# A helical minibinder against an Aha1-like C-terminal domain

The starting design was an 83-residue minibinder directed at an Activator of Hsp90 ATPase homologue 1/2-like C-terminal domain-containing protein.

Target sequence: MSLGFSVSGRIGKPVAEVFDAVVNPKKLSGYFTTIGGASAPLVAGSAVVWWGKVPVEADEVVKDSRIVLRWDATDADGNPAYKTRIEMNFEPLDDGGTFVTIAESGWQEGAVGLKKSYLNCEGWSQMLACMKAYVEYGINLRDGYYRSEMKGEPASENNI

Starting binder: SEELTEEEEEEIEEYEKLMEEIEELLRKYGKDAKGGKNISVDAEEIEKFIEKLQKFDSERIMNVLVLIQILRMLLYKIKQRQQ

The two are predicted to dock like this:
């Protein structure tokens, strides 16, 4: 069993709307890829660039249901060394909302991989909060909140 | 399914009333921000909502922590504008 984590949240909008907020680059840039943008929609088998510099491979994109991505993880020196797998699941709720689960796995065993997994766990949890605020209320929480964004710098795999 | 105590039912009702107030505040902020208007939402009001939310059982009321997180991020952004 590989090292990984899972975060989840409830968004009070229909699943199609929540799913579109992830696959649609204009919407994603309203709360997540706020500096540098997202180069293209997420489509199964394609690759995109987030924040103008982070390549992301889209292995699965199942409409209104599931997204599986892969991207680089870095070693202790900050160099790309392996890939982690991101799995997003979107489940409609009886009240008309959506339950979103985001998991990232395949982290390198040991202290370096564990520490980086904690950083991305925090980052995905914050992404869910930003997604909820954007989808429900049109608010861009990320804009001007992160230290990199206060300096006009795009995110990286260690500061998402 | 599991029965709720009278105290737990009262807590849920109190949370739902607070949520209506918080949602109104969030809608107001979103409307102001989208329209390019001055933000009329008061930092002190957000602080009071955060304080009220912290009194709820986060294990019983699942969304409490994410709402506190959203409000704290919003509070930070508003305070930066006041400088």
């Amino acid at each position: 069993m590989s090292l990984g984590f899972s975060v989840s949240g409830r968004i009070g909008k229909p699943v199609a709307e929540v799913f579109d907020a992830v696959v649609n680059p204009k919407k994603l840039s309203g709360y997540f890829t706020t500096i540098g943008g997202a180069s293209a929609p997420l489509v199964a088998g394609s690759a995109v660039v987030w924040w103008g510099k982070v390549p992301v491979e889209a292995d699965e994109v199942v409409k209104d249901s599931r997204i599986v991505l892969r991207w680089d993880a870095t070693d202790a020196d900050g160099n790309p060394a392996y890939k982690t797998r991101i799995e997003m699941n979107f489940e409609p709720l009886d009240d008309g909302g959506t339950f979103v689960t985001i998991a990232e796995s395949g982290w390198q065993e040991g202290a370096v991989g564990l520490k980086k997994s904690y950083l991305n766990c925090e980052g995905w949890s914050q992404m869910l909060a930003c997604m909820k605020a954007y989808v429900e209320y049109g608010i861009n929480l990320r804009d001007g909140y992160y230290r990199s964004e206060m300096k006009g710098e795009p995110a990286s795999e260690n500061n998402i | 399914s599991e029965e709720l105590t009278e105290e737990e039912e009262e807590e849920i009702e109190e949370y739902e009333k607070l949520m209506e107030e918080i949602e109104e505040l969030l809608r107001k902020y979103g409307k102001d921000a989208k329209g390019g208007k001055n933000i009329s939402v008061d930092a002190e009001e957000i602080e009071k909502f955060i304080e009220k939310l912290q009194k709820f059982d986060s294990e019983r009321i699942m969304n409490v922590l994410v709402l506190i997180q959203i409000l704290r991020m919003l509070l930070y952004k508003i305070k930066q504008r006041q400088q």

The binder's first helix lay against the target's Y137 and I139. Its third helix ran along the target helix bearing Q126, A129 and K132, then reached the loop containing L141 and Y145. All structures and binding effects here are model predictions, and experiments might show otherwise.

## The two contact helices

The first variant combined L26I and M73W. The binder's L26 had rested on the target's Y137 and I139, and M73 on L141 and Y145. Predicted binding was greatly reduced, and the model could not place the binder reliably. Isoleucine branches nearer the backbone and tryptophan is much bulkier than methionine, so either could have spoiled the fit.

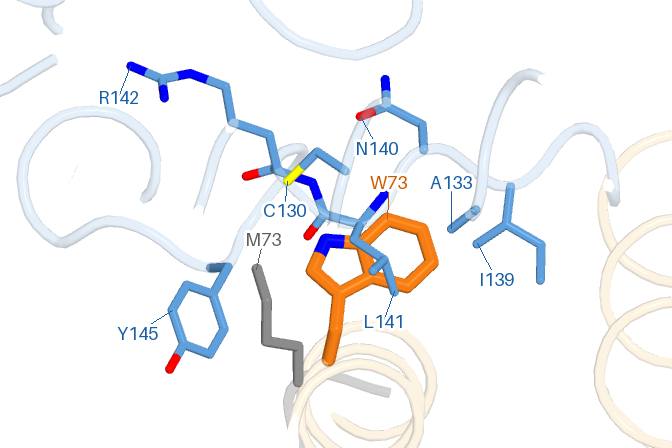
M73W overlaid on the starting pose near the target's L141 and Y145, with the old side chain gray, the new one orange and target residues blue. These views use one predicted model apiece and draw its polar contacts as dashes; a bond that most other predictions lack is treated as absent in the text.

Q69I replaced a binder glutamine that lay against the target's Q126 and A129. This variant scored below the starting design. Isoleucine only grazed A129, which suggests that it lacked glutamine's reach.

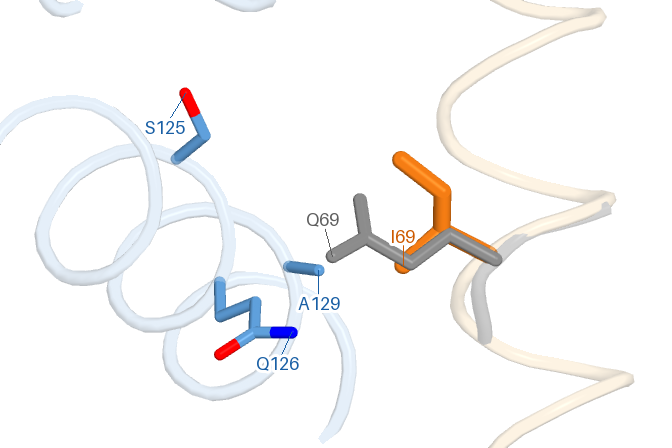
Q69I beside the target's S125, Q126 and A129.

E23A and R27K altered two binder residues flanking the target's Y137. The pair came out behind in the prediction. Both new side chains still touched Y137, and the binder's M62 gained contact with the target's R10, so the contacts do not explain the decline.

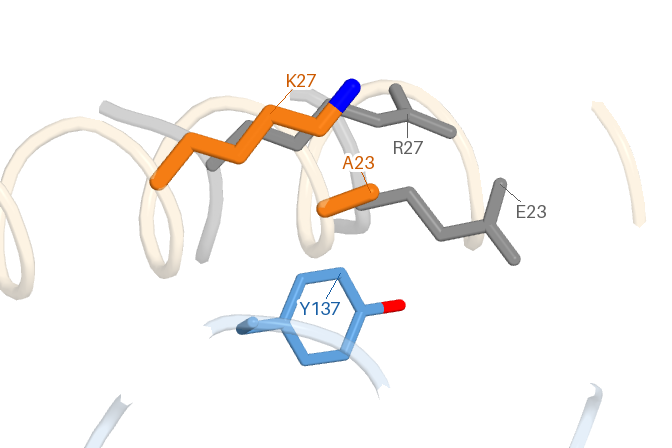
E23A and R27K around the target's Y137.

## The target loop and the Y137–I139 patch

G30S was paired with K77R. The binder's G30 had only brushed the target's Y137 and I139, while K77 hydrogen-bonded to the backbone of N140 and D143 and lay against L141. Predicted affinity decreased sharply. S30 bonded to the Y137 backbone and touched I139, and the binder's M73 reached the target's C130. R77 kept the backbone bonds but leaned on D143 instead of L141, a shift that may have outweighed the added contacts.

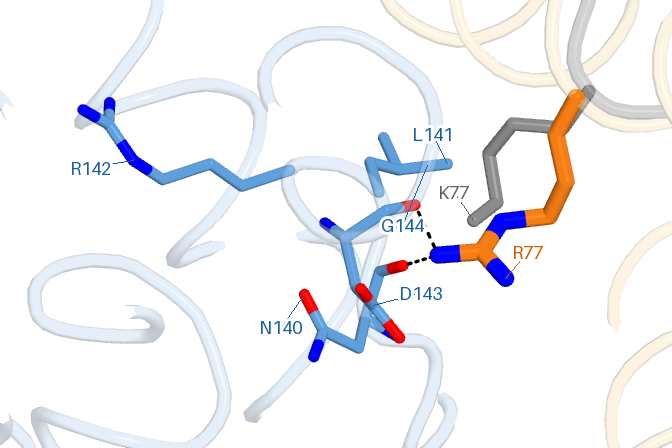
K77R beside the target's N140, L141 and D143.

K77Q put a neutral amide in place of the same loop-binding lysine. By the model, this variant was less likely to bind. Glutamine kept the backbone bonds, and the binder's R81 formed a salt bridge with the target's D143, but position 77 no longer rested on L141. Lysine probably contributed through its hydrocarbon stem as well as its charged tip.

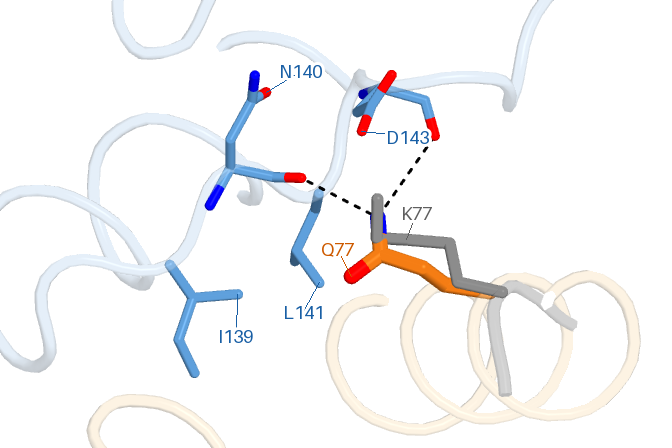
Binder change K77Q at the target's N140, L141 and D143.

K77R was then tested alone at that loop. It scored far below the starting design and yielded no dependable pose. Positive charge was evidently not enough, perhaps because arginine's broad tip fitted the loop poorly.

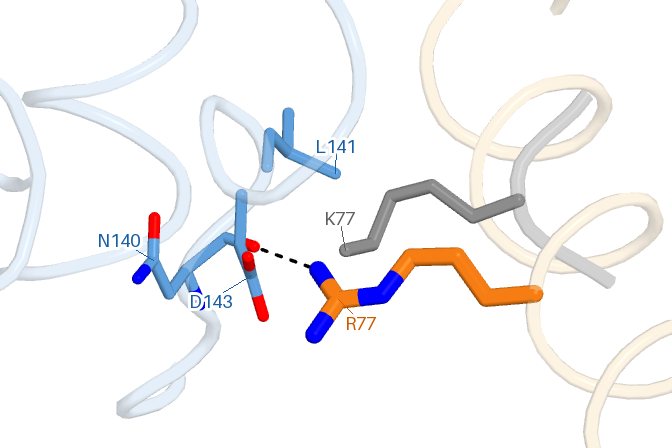
K77R alone, near the target's N140, L141 and D143.

L26D and Y29H changed the binder leucine on the target's Y137 and I139 and the tyrosine on I139. Predicted binding was severely reduced, leaving the binder's placement uncertain. Both replacements were more polar and probably covered this hydrophobic patch less well.

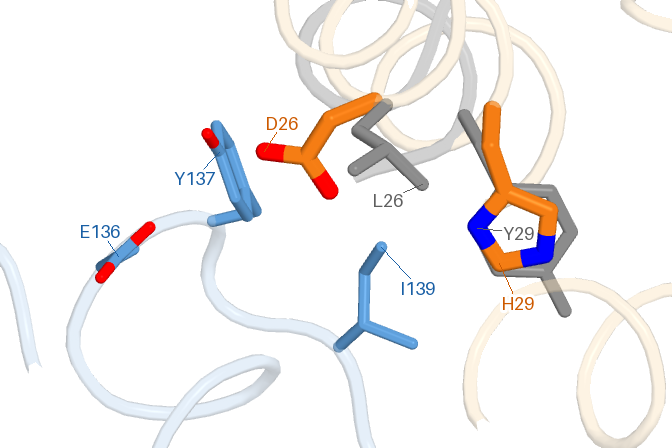
L26D and Y29H overlaid on the starting pose by the target's Y137 and I139.

The next variant joined L26V, over the same patch, with Y76N, where the binder's tyrosine had touched the target's Y145 and M150. It came out far behind in the prediction, without a trustworthy pose. Both changes removed nonpolar surface, though their effects could not be separated.

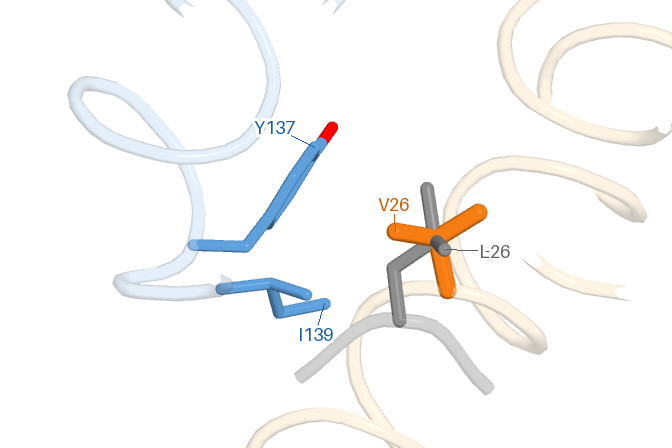
L26V beside the target's Y137 and I139.

G30A accompanied K77Q, altering the binder glycine near the target's I139 and the lysine at its loop. Predicted affinity decreased. A30 touched I139, and Q77 bonded to the backbone of N140, L141 and D143. Once again, hydrogen bonds did not appear to compensate for lost side-chain packing against L141.

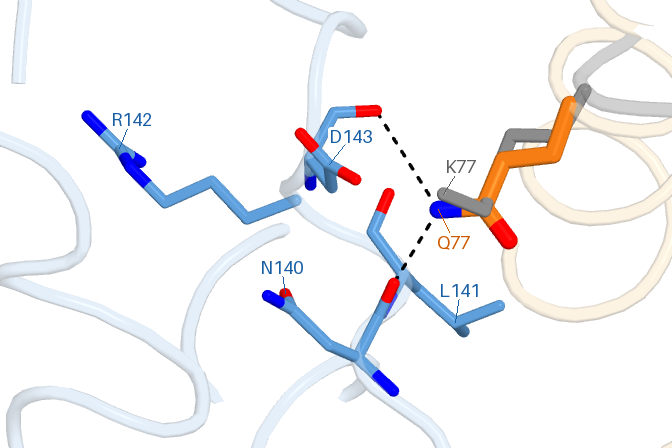
K77Q with the target's loop residues N140 to D143.

Y29R and Y76L replaced the binder tyrosines resting on the target's I139 and on Y145 and M150, respectively. The model judged binding much less likely and found no convincing arrangement. A charge beside I139 or a shorter side chain beside Y145 could have been responsible.

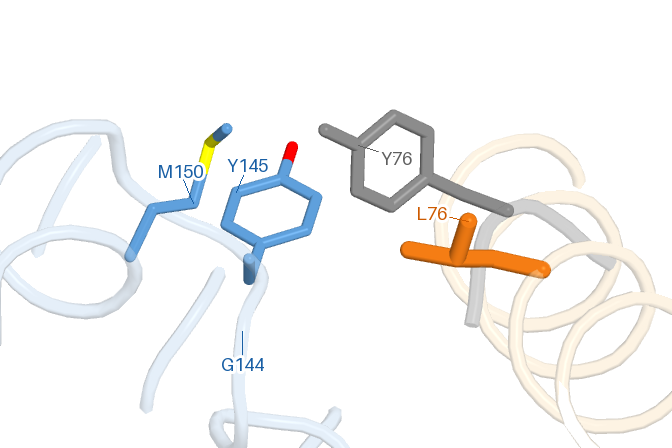
Y76L near the target's Y145 and M150.

L26Y introduced an aromatic ring where the binder's leucine met the target's Y137 and I139. Predicted affinity fell steeply, and the pose became unreliable. This single change suggested that the site had little tolerance for a larger, flatter side chain. The starting design remained the best design so far.

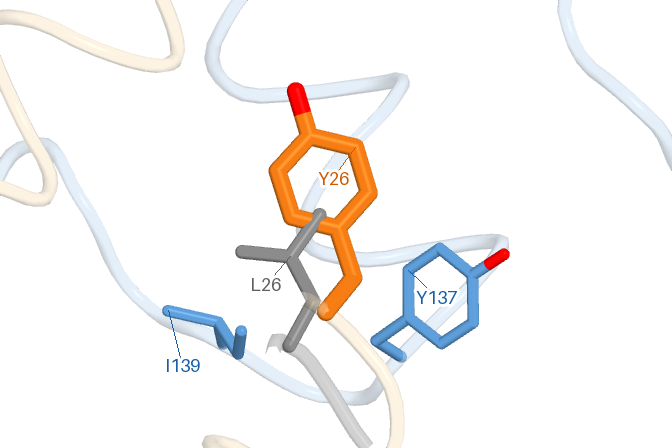
L26Y against the target's Y137 and I139.

## The target helix and its flanks

I70L changed a binder isoleucine seated against the target's A129, K132 and L141. Predicted binding was improved, and this variant became the best design so far. Leucine kept K132 and L141 but exchanged A129 for A133. Nearby, the binder's M73 gained the target's Q126 and C130, and K77 bonded to the L141 backbone. Moving the branch farther from the backbone probably let the helix settle more snugly.

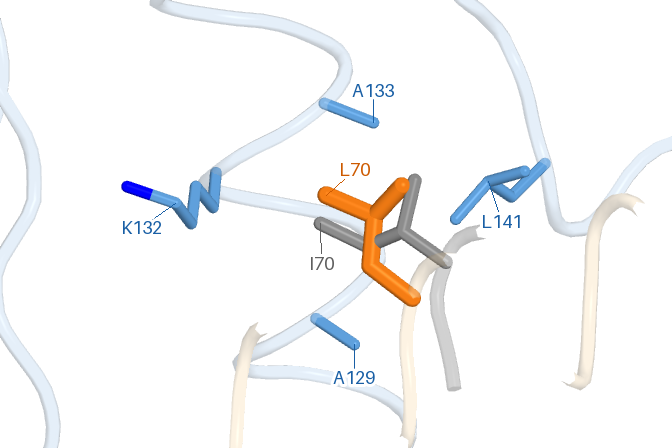
I70L among the target's A129, K132, A133 and L141.

With L70 retained, L26K and R27N replaced binder residues that both touched the target's Y137, with L26 also covering I139. The variant scored far below the best design so far and had no credible pose. A charge on the hydrophobic patch was a plausible cause, although R27N may have contributed.

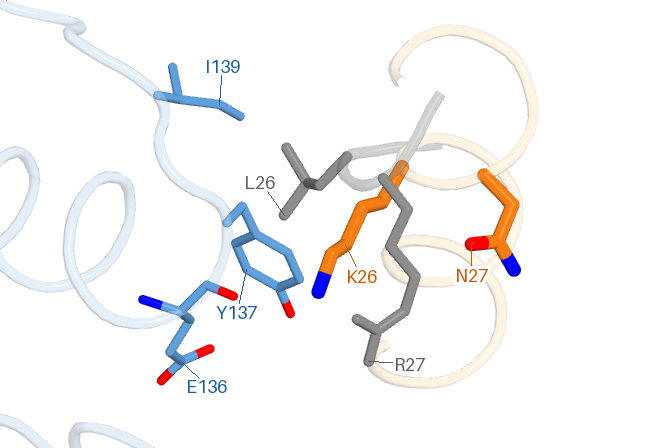
L26K and R27N overlaid on the earlier pose near the target's Y137 and I139.

Y76M exchanged a binder tyrosine that now touched only the target's Y145. Predicted binding was essentially unchanged, and tyrosine was kept. Methionine preserved the contact, suggesting that a long nonpolar side chain could stand in for the ring.

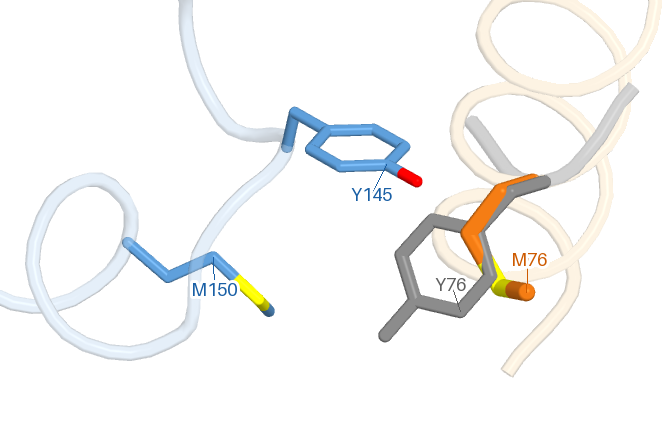
Y76M beside the target's Y145 and M150.

L26W placed the largest aromatic side chain where the binder's leucine covered the target's Y137 and I139. By the model, binding became far less likely, with no well-defined pose. Since every variant altering L26 had fared badly, whether the replacement was larger, smaller or equal in size, leucine's particular shape probably mattered.

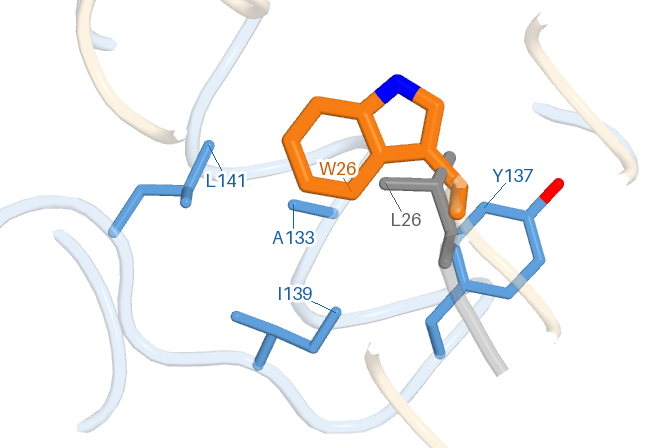
L26W near the target's A133, Y137, I139 and L141.

E23D was combined with V66L. In the best design so far, the binder's E23 made only glancing contact with the target's Y137, and V66 rested on L128 and A129. Predicted affinity increased, and both changes were carried forward with L70.

D23 lay against Y137 and hydrogen-bonded to it, while L66 extended its contacts to the target's G9 and K132. The binder's N63 left the target's R10 to bond with K132, L67 also met K132, and Q69 bonded to the S125 backbone; M73 lost C130. A better-placed carboxylate and fuller hydrophobic packing could each have helped, but neither change was tested alone.

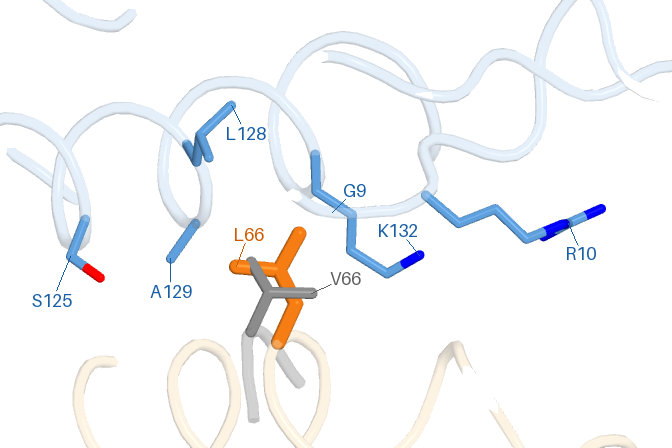
V66L among the target's G9, L128, A129 and K132.

N63D put a negative charge on the binder residue that hydrogen-bonded to the target's K132. The variant came out about level in the prediction, so asparagine stayed. Aspartate touched the target's R10 and formed salt bridges with R10 and K132, but the cost of stripping water from these charges may have offset the attraction.

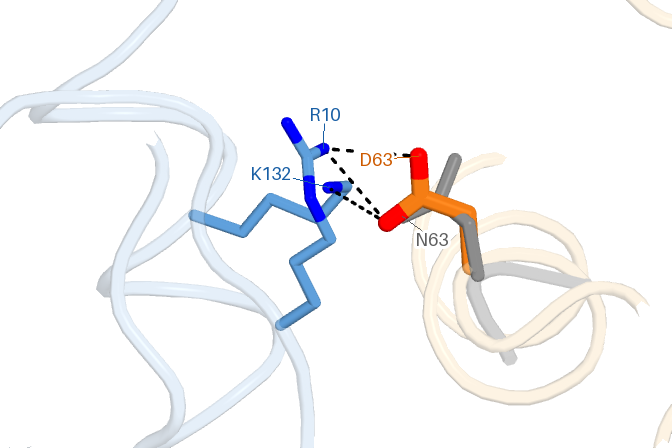
N63D with the target's R10 and K132.

## The resulting interface

The best design overall carried E23D, V66L and I70L. It scored far above the starting design, and its interface was predicted with confidence.

Final binder: SEELTEEEEEEIEEYEKLMEEIDELLRKYGKDAKGGKNISVDAEEIEKFIEKLQKFDSERIMNVLLLIQLLRMLLYKIKQRQQ

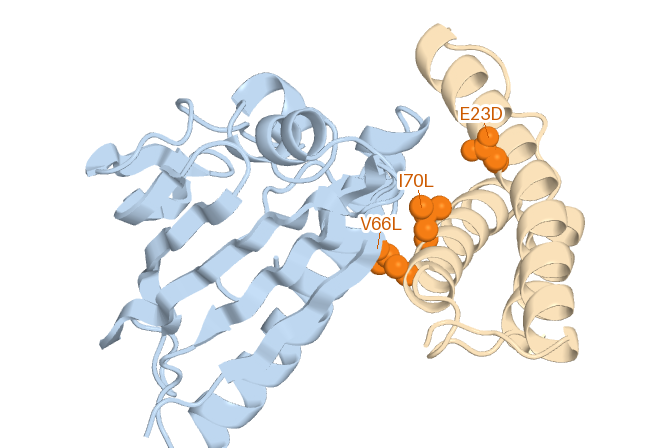
The final complex, with the target pale blue, the binder pale orange and the changed side chains as orange spheres.

The predictions favor a closely fitted hydrophobic interface with polar contacts around it. On the binder's first helix, they favor L26 over the target's Y137 and I139, supported by Y29, R27 and a hydrogen-bonding D23. On the third, they favor leucines at 66 and 70 against the target helix, a long polar Q69, and M73 and L74 against the target's L141. Binder position 76 accepts tyrosine or methionine beside the target's Y145, while 77 prefers lysine, which both bonds to the loop backbone and packs on L141.

The predictions argue against replacing the binder's L26, especially with an aromatic residue, against isoleucine at 69, and against arginine or glutamine at 77. Added hydrogen bonds or salt bridges did not by themselves ensure better predicted binding, and are best sought where they leave the packing intact.